# Designing a minibinder for a DUF488 domain-containing protein

How can a small helical protein grip a surface made mostly of loops and rich in lysine and arginine? These long, flexible side chains offer positive tips for salt bridges and hydrocarbon stems for packing, but water competes for every polar contact. This site belongs to a DUF488 domain-containing protein from Flavobacteriales. All structures and effects here are predictions, and none rests on a binding measurement.

Target sequence: MKINLKRIYQAKENSDGFRILVDKIYPRGIKKENLDVDLWDKEIAPSDTLRKAFHASDDFETFKTSYWEELSGNPHTADFLQLLQGKEVITLLTASKDVNHCQLPILQEFIEASISKEPS

Starting binder, 92 residues: MTLEEAISILVDKADELLEDIEDMDNLTADDDVLFEAYVLIVQTYDQVKLGQITKQQAKQKLQGIANMLKAAGSDDPRIKRIIRLIEQVIQV

Predicted starting complex, target first:
């Protein structure tokens, strides 16, 4: 399984595969008819409490630990992971300005760890 | 200040200016043009950050956005402010 990280504002490409928006808040400025995703999964996104805490602290290490705990305890995580079964390419999307300083790389690691039984 | 840094500030200021638009069922024509401009500004920022366009190309895109907003012919203070912010960034 290949996992890409992109901003929702970047152009959709055929190589994106299954496109998942992982934000609780709707992307500013994008009209509903122009939201080009296969799934908007608000329930797998970080809680509002955690998002606000990270915005205030900019402490990525604590954010990563806390988000991992949210994913592990989230009753919807199993359904989310099952949805990914058989997908060859997945693109995780966010409105966050920096795709490497947000929930997306953490969720990527979580998905990869949950699918693989042998660390790379 | 680099052009990338200037556009990043423009994105932040535009985001703050538009955060109060809450009624998605009753968008005005001014709201619609502001949302269109916002998306184009953010896309320009992303293209600069990813190295996909030159400094000159980015300034041309920003000027195009300002011209689109001027063509709306609106007295909306949000539109006027975004035009002025874009014009300041173009001078970087």
């Amino acid at each position: 399984m290949k996992i890409n990280l992109k901003r929702i504002y970047q152009a959709k490409e055929n190589s994106d595969g299954f496109r998942i928006l992982v934000d609780k808040i709707y992307p500013r400025g994008i009209k509903k008819e122009n939201l080009d995703v296969d799934l908007w999964d608000k329930e797998i996104a970080p809680s509002d409490t955690l998002r606000k805490a990270f915005h205030a602290s900019d402490d990525f290490e604590t954010f990563k630990t806390s988000y991992w705990e949210e994913l592990s305890g989230n009753p919807h995580t199993a359904d989310f992971l099952q949805l990914l079964q058989g997908k060859e390419v997945i693109t995780l999307l966010t409105a966050s300005k920096d795709v490497n300083h947000c929930q997306l790389p953490i969720l990527q690691e979580f998905i990869e760890a949950s699918i693989s039984k042998e660390p790379s | 200040m680099t052009l990338e840094e200037a556009i990043s500030i423009l994105v932040d200021k535009a985001d703050e200016l538009l955060e109060d638009i809450e009624d998605m069922d009753n968008l005005t024509a001014d709201d619609d043009v502001l949302f269109e401009a916002y998306v184009l500004i953010v896309q320009t920022y992303d293209q600069v950050k990813l190295g996909q366009i030159t400094k000159q190309q980015a300034k041309q895109k920003l000027q195009g956005i300002a011209n689109m907003l001027k063509a709306a012919g609106s007295d909306d203070p949000r539109i006027k402010r975004i035009i002025r912010l874009i014009e300041q960034v173009i001078q970087v």

The binder's first helix meets the target's Lys97 through Ser8, Val11 and Asp12, and its Arg28 through Asp15 and Leu18. The second helix runs past the target's Arg7, Tyr9, Gly29, Lys31 and Lys97. Each trial changes the binder and is compared with the baseline, the best design so far.

## Trial 1: Y45G and D46N

With Y45G and D46N introduced, predicted affinity falls sharply. In the baseline's second helix, Tyr45 packs against the target's Lys97 and Asp46 forms a salt bridge with its Arg7. The variant has no reliable bound arrangement. Losing either the ring or the charge could be responsible, and both changes are dropped.

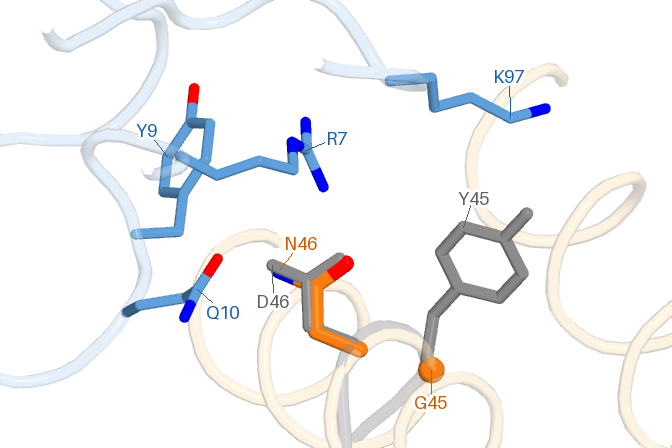
Y45G and D46N overlaid on the earlier pose near target Arg7, Tyr9, Gln10 and Lys97, with old side chains gray, new ones orange and target residues blue. These views use one predicted model apiece and draw its polar contacts as dashes; the description keeps to bonds found in a majority of the models.

## Trial 2: V11I and F35N

V11I and F35N together may render the binder more potent than the baseline, by prediction. Ile11, in the first helix, rests against the target's Lys97 as valine does, and Asn35, in the second, takes over phenylalanine's contact with target Gly29. Isoleucine may cover the lysine stem better, or asparagine may suit the exposed loop backbone, but unchanged partners cannot tell us which. Both changes enter the baseline.

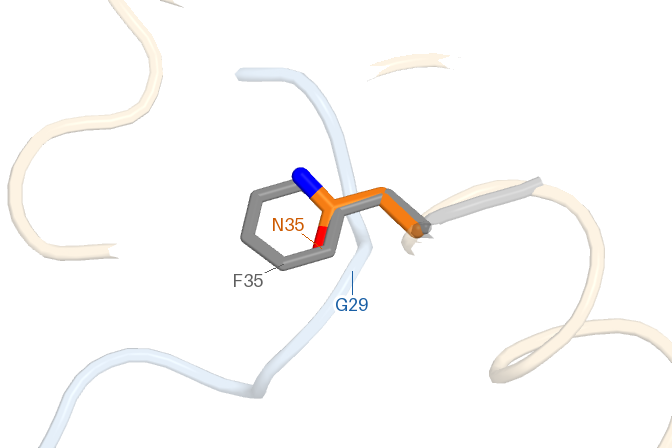
F35N beside target Gly29.

## Trial 3: D25G

D25G leaves the binder about equally good in the model. Asp25, in the loop between the first two helices, forms a salt bridge with the target's Lys32, whereas glycine makes no lasting contact. The bridge seems to be worth little, as is common for charge pairs exposed to water. The baseline keeps Asp25.

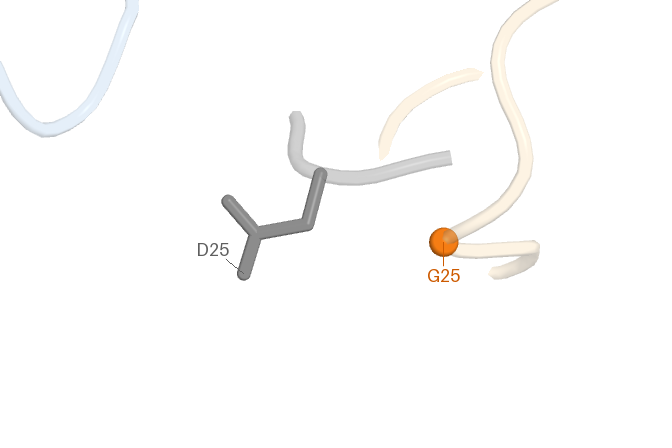
D25G, with the old binder overlaid on the new pose and no target residue close enough to draw.

## Trial 4: D46N

What D46N does is greatly reduce predicted binding. Asp46 both packs against the target's Arg7 and pairs with its charge; with asparagine, the binder finds no convincing placement. The two side chains are nearly the same shape, so the negative charge is probably what matters. This change alone could account for trial 1, and Asp46 stays.

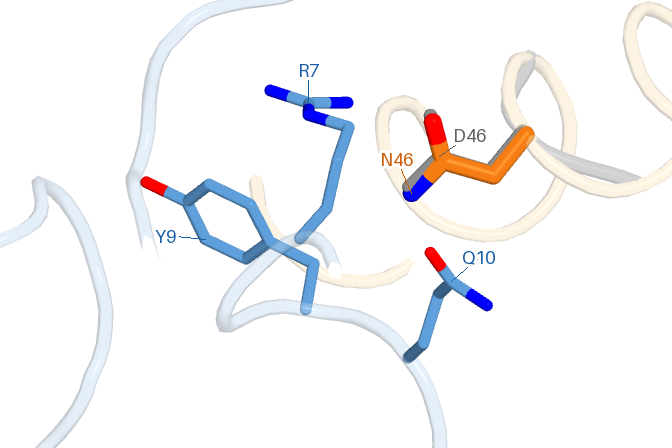
D46N overlaid on the earlier pose near target Arg7, Tyr9 and Gln10.

## Trial 5: D25V and L50F

Put simply, D25V and L50F are expected to make the binder stick less tightly. Val25 gives up the bridge to the target's Lys32, while Phe50, in the second helix, only grazes target Gln10, as leucine does. Since glycine loses the same bridge harmlessly, suspicion falls on the bulkier ring or on valine's fit in the loop. Neither change is kept.

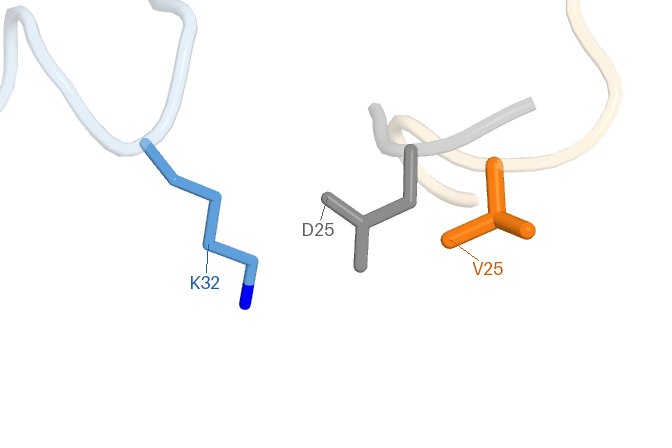
D25V near target Lys32.

## Trial 6: I21D and Y38F

With I21D and Y38F introduced, computed affinity falls. Loop residue Ile21 brushes the target's Arg28, but aspartate makes no steady contact despite its complementary charge. In the second helix, Tyr38 packs against target Tyr9 and Arg28, while phenylalanine, lacking the hydroxyl, retains only Arg28. Either loss could matter, and the baseline stands.

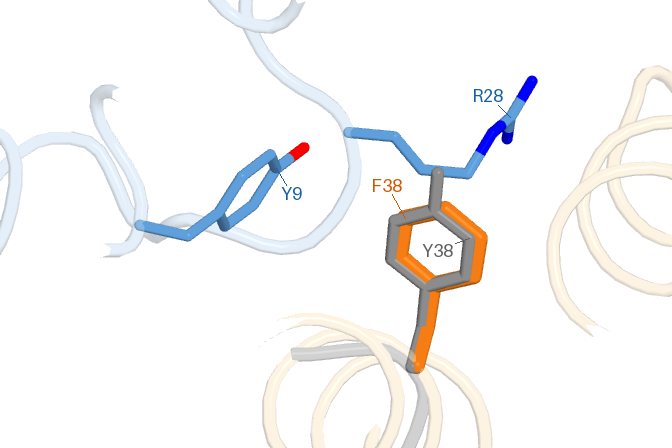
Y38F beside target Tyr9 and Arg28.

## Trial 7: Y45E

Y45E is predicted to render the binder far less potent. Tyr45 lies against the target's Lys97, whereas glutamate only skims its Arg7. The binder also loses Ser8's backbone hydrogen bond to Lys97, Ile11's packing on that lysine and Asp46's packing on Arg7. The ring probably holds the lysine in place for its other partners, a job that opposite charge does not do. Tyr45 stays.

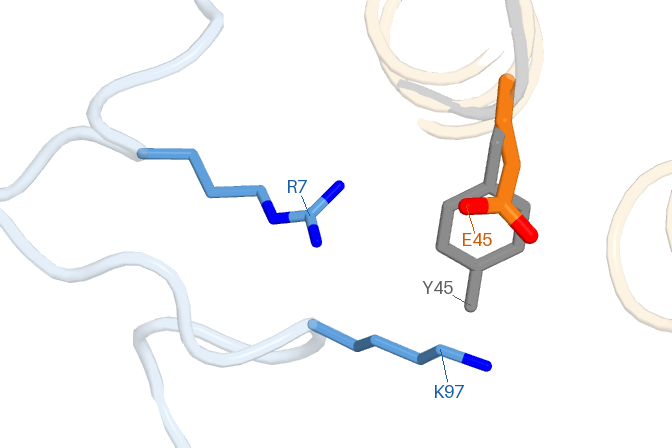
Y45E with target Arg7 and Lys97.

## Trial 8: Y38E

Y38E leaves a much weaker binder in the prediction. Tyr38 offers a broad, flat face to the target's Tyr9 and Arg28, and with glutamate no dependable complex emerges. An acid near arginine looks attractive, but it apparently cannot replace aromatic packing. The change is discarded.

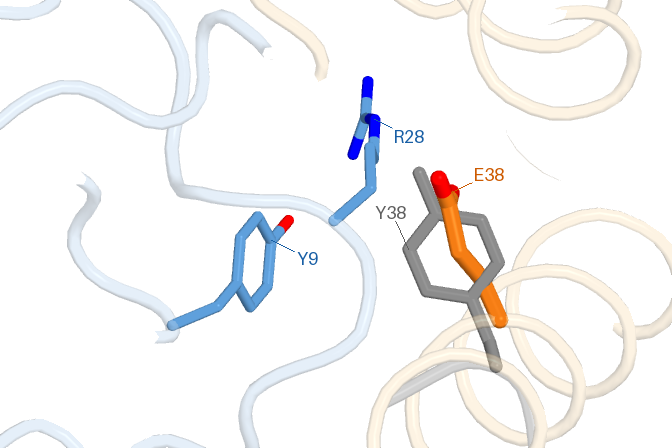
Y38E near target Tyr9 and Arg28.

## Trial 9: D25E

What D25E does is leave modelled binding roughly as it was. Glutamate keeps the charge and adds reach, yet fails to sustain aspartate's bridge to the target's Lys32. As with glycine, the bridge appears dispensable. The baseline is unchanged.

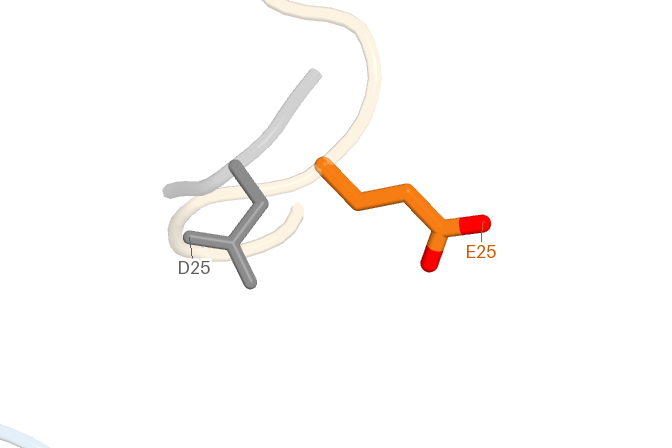
D25E, with the old binder overlaid on the new pose and no target residue within drawing range.

## Trial 10: L18K and E19P

Put simply, L18K and E19P make the binder stick far less tightly in the model. Leu18, at the end of the first helix, packs against the target's Arg28 and makes a backbone hydrogen bond with it; Glu19, just beyond, lightly touches the same arginine. The variant has no trustworthy pose. Lysine may repel the arginine, or proline may distort the backbone, and both are dropped.

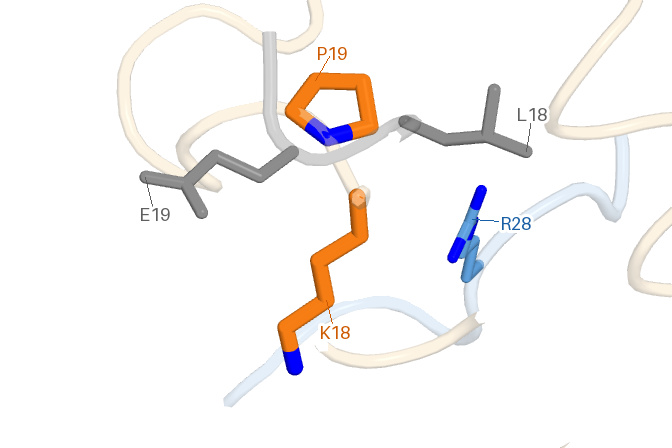
L18K and E19P near target Arg28.

## Trial 11: E36Q and I65V

With E36Q and I65V introduced, predicted affinity rises. Neither position 36, in the second helix, nor position 65, in the third, holds a steady target contact before or after. Elsewhere, the binder's Asp32 regains its starting salt bridge with target Lys31, and Asp25 loses its bridge to Lys32. The benefit may be indirect, through the binder's own packing or charge, but the contacts do not settle it. Both changes are carried forward.

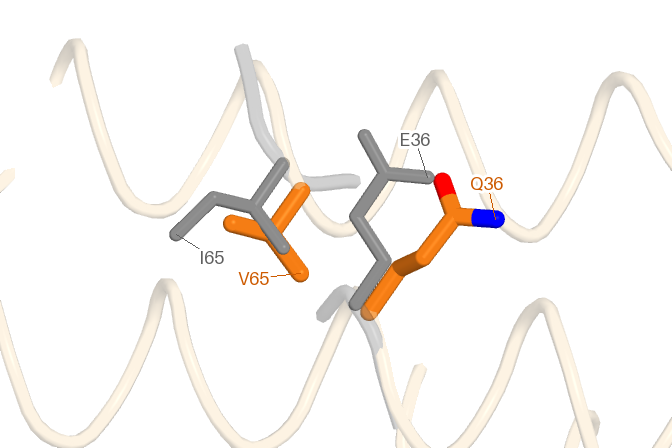
E36Q and I65V, with no target residue near enough to show.

## Trial 12: V42N

V42N is expected to render the binder far more potent. Val42, midway along the second helix, packs against the target's Tyr9. Asparagine keeps that contact and adds a hydrogen bond to target Arg7. The binder's Val39 also gains packing on target Ile30, and Asp46 a hydrogen bond to the backbone of target Gln10. A compact amide plausibly satisfies the arginine while seating the whole helix better. Asn42 joins the baseline.

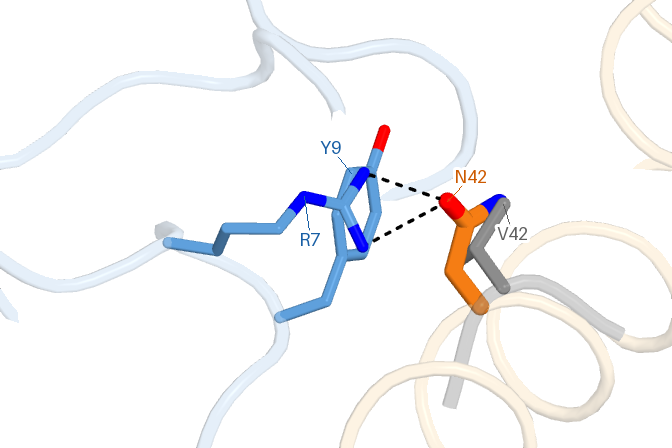
V42N beside target Arg7 and Tyr9.

## Trial 13: I11V and N42Y

I11V and N42Y leave the binder far weaker by computation. Ile11's packing on the target's Lys97 and Asn42's contacts with its Arg7 and Tyr9 give way to an uncertain pose. The starting design docks with Val11, so crowding by the large tyrosine is the likelier cause. Neither change is kept.

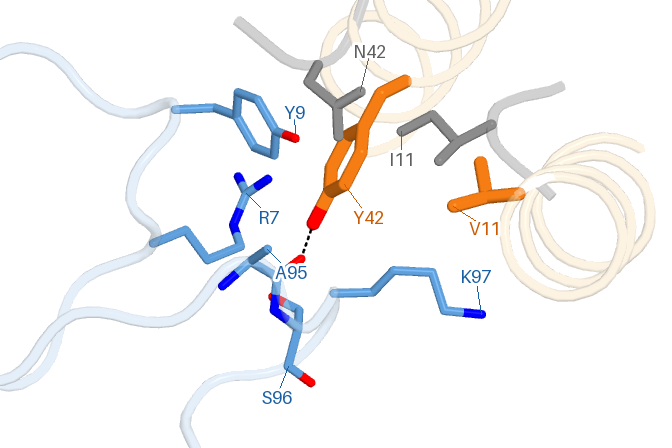
I11V and N42Y among target Arg7, Tyr9, Ala95, Ser96 and Lys97.

## Trial 14: Y38F and N42T

What Y38F and N42T do is reduce predicted binding. Phe38 packs on the target's Arg28, as Tyr38 does in this baseline, and Thr42 preserves asparagine's contacts with target Arg7 and Tyr9. However, Val39 loses target Ile30 and Asp46 loses the Gln10 backbone bond, although the binder's Met24 gains packing on target Lys31. A hydrogen bond to Arg7 thus seems no guarantee of good seating. Either change could be at fault, and the baseline stands.

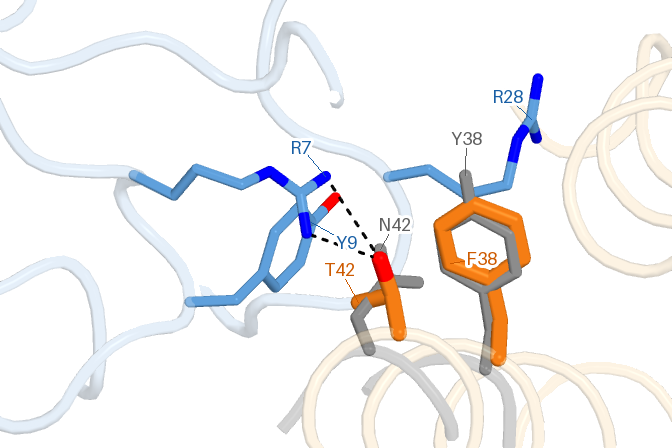
Y38F and N42T with target Arg7, Tyr9 and Arg28.

## Trial 15: I11V and L50V

Put simply, I11V and L50V loosen the binder's modelled grip. Val11 still touches the target's Lys97. Leu50 now packs against target Gln10, but the shorter valine loses that contact, and Asp46's bond to the Gln10 backbone disappears too. This points toward position 50 without clearing Val11. Both changes are dropped.

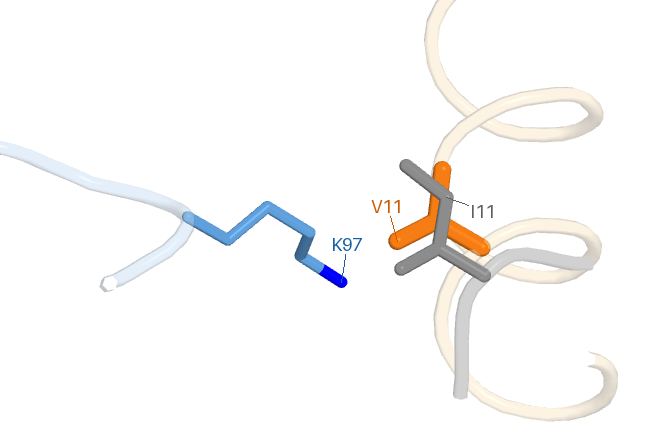
I11V beside target Lys97.

## Trial 16: I21M

With I21M introduced, predicted affinity holds about steady. Methionine, like isoleucine, makes only glancing contact with the target's Arg28, and the binder's Tyr38 regains packing on target Tyr9 without clear benefit. This loop position seems to accept either hydrophobic side chain. Ile21 stays.

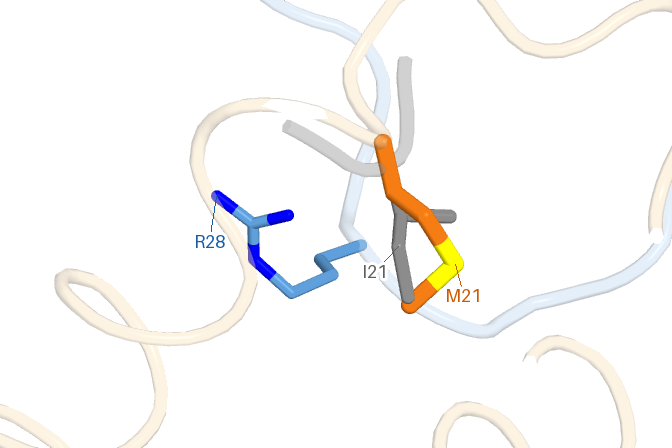
I21M near target Arg28.

## What this target wants from a binder

The best design comes from trial 12 and carries V11I, F35N, E36Q, V42N and I65V. It has a confidently modelled interface and is predicted to bind far better than the start. Only V42N has its benefit shown in isolation.

Final binder: MTLEEAISILIDKADELLEDIEDMDNLTADDDVLNQAYVLINQTYDQVKLGQITKQQAKQKLQGVANMLKAAGSDDPRIKRIIRLIEQVIQV

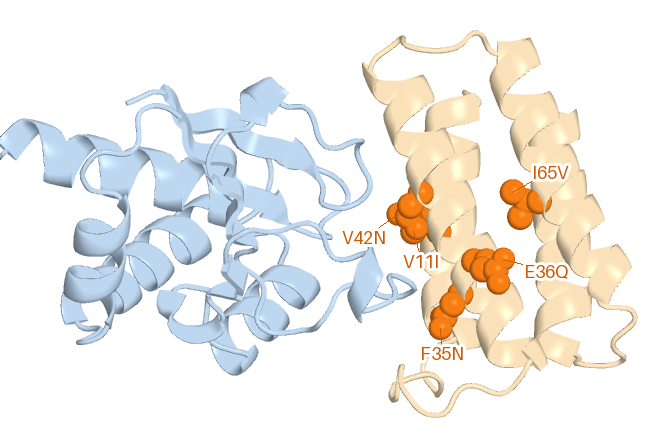
The final complex, with the target pale blue, the binder pale orange and side chains that differ from the start as orange spheres.

The predictions favor a binder that meets the target's Arg7 with a negative charge at position 46 and a compact amide at 42. They favor aromatic rings at 45 and 38, lying against the target's Lys97 and Arg28. Around this core, the binder's Ser8, Ile11, Asp12 and Lys49 engage Lys97, Asp15 and Leu18 hold Arg28, Val39 covers target Tyr9, Gly29 and Ile30, and Leu50 meets target Gln10. The bridge from binder position 25 appears optional.

The predictions argue against neutralizing Asp46 or trading either tyrosine for an acid, however positive the target looks. Paired changes also suggest avoiding bulk at 42, phenylalanine at 38, a different size at 50, and lysine with proline at 18 and 19.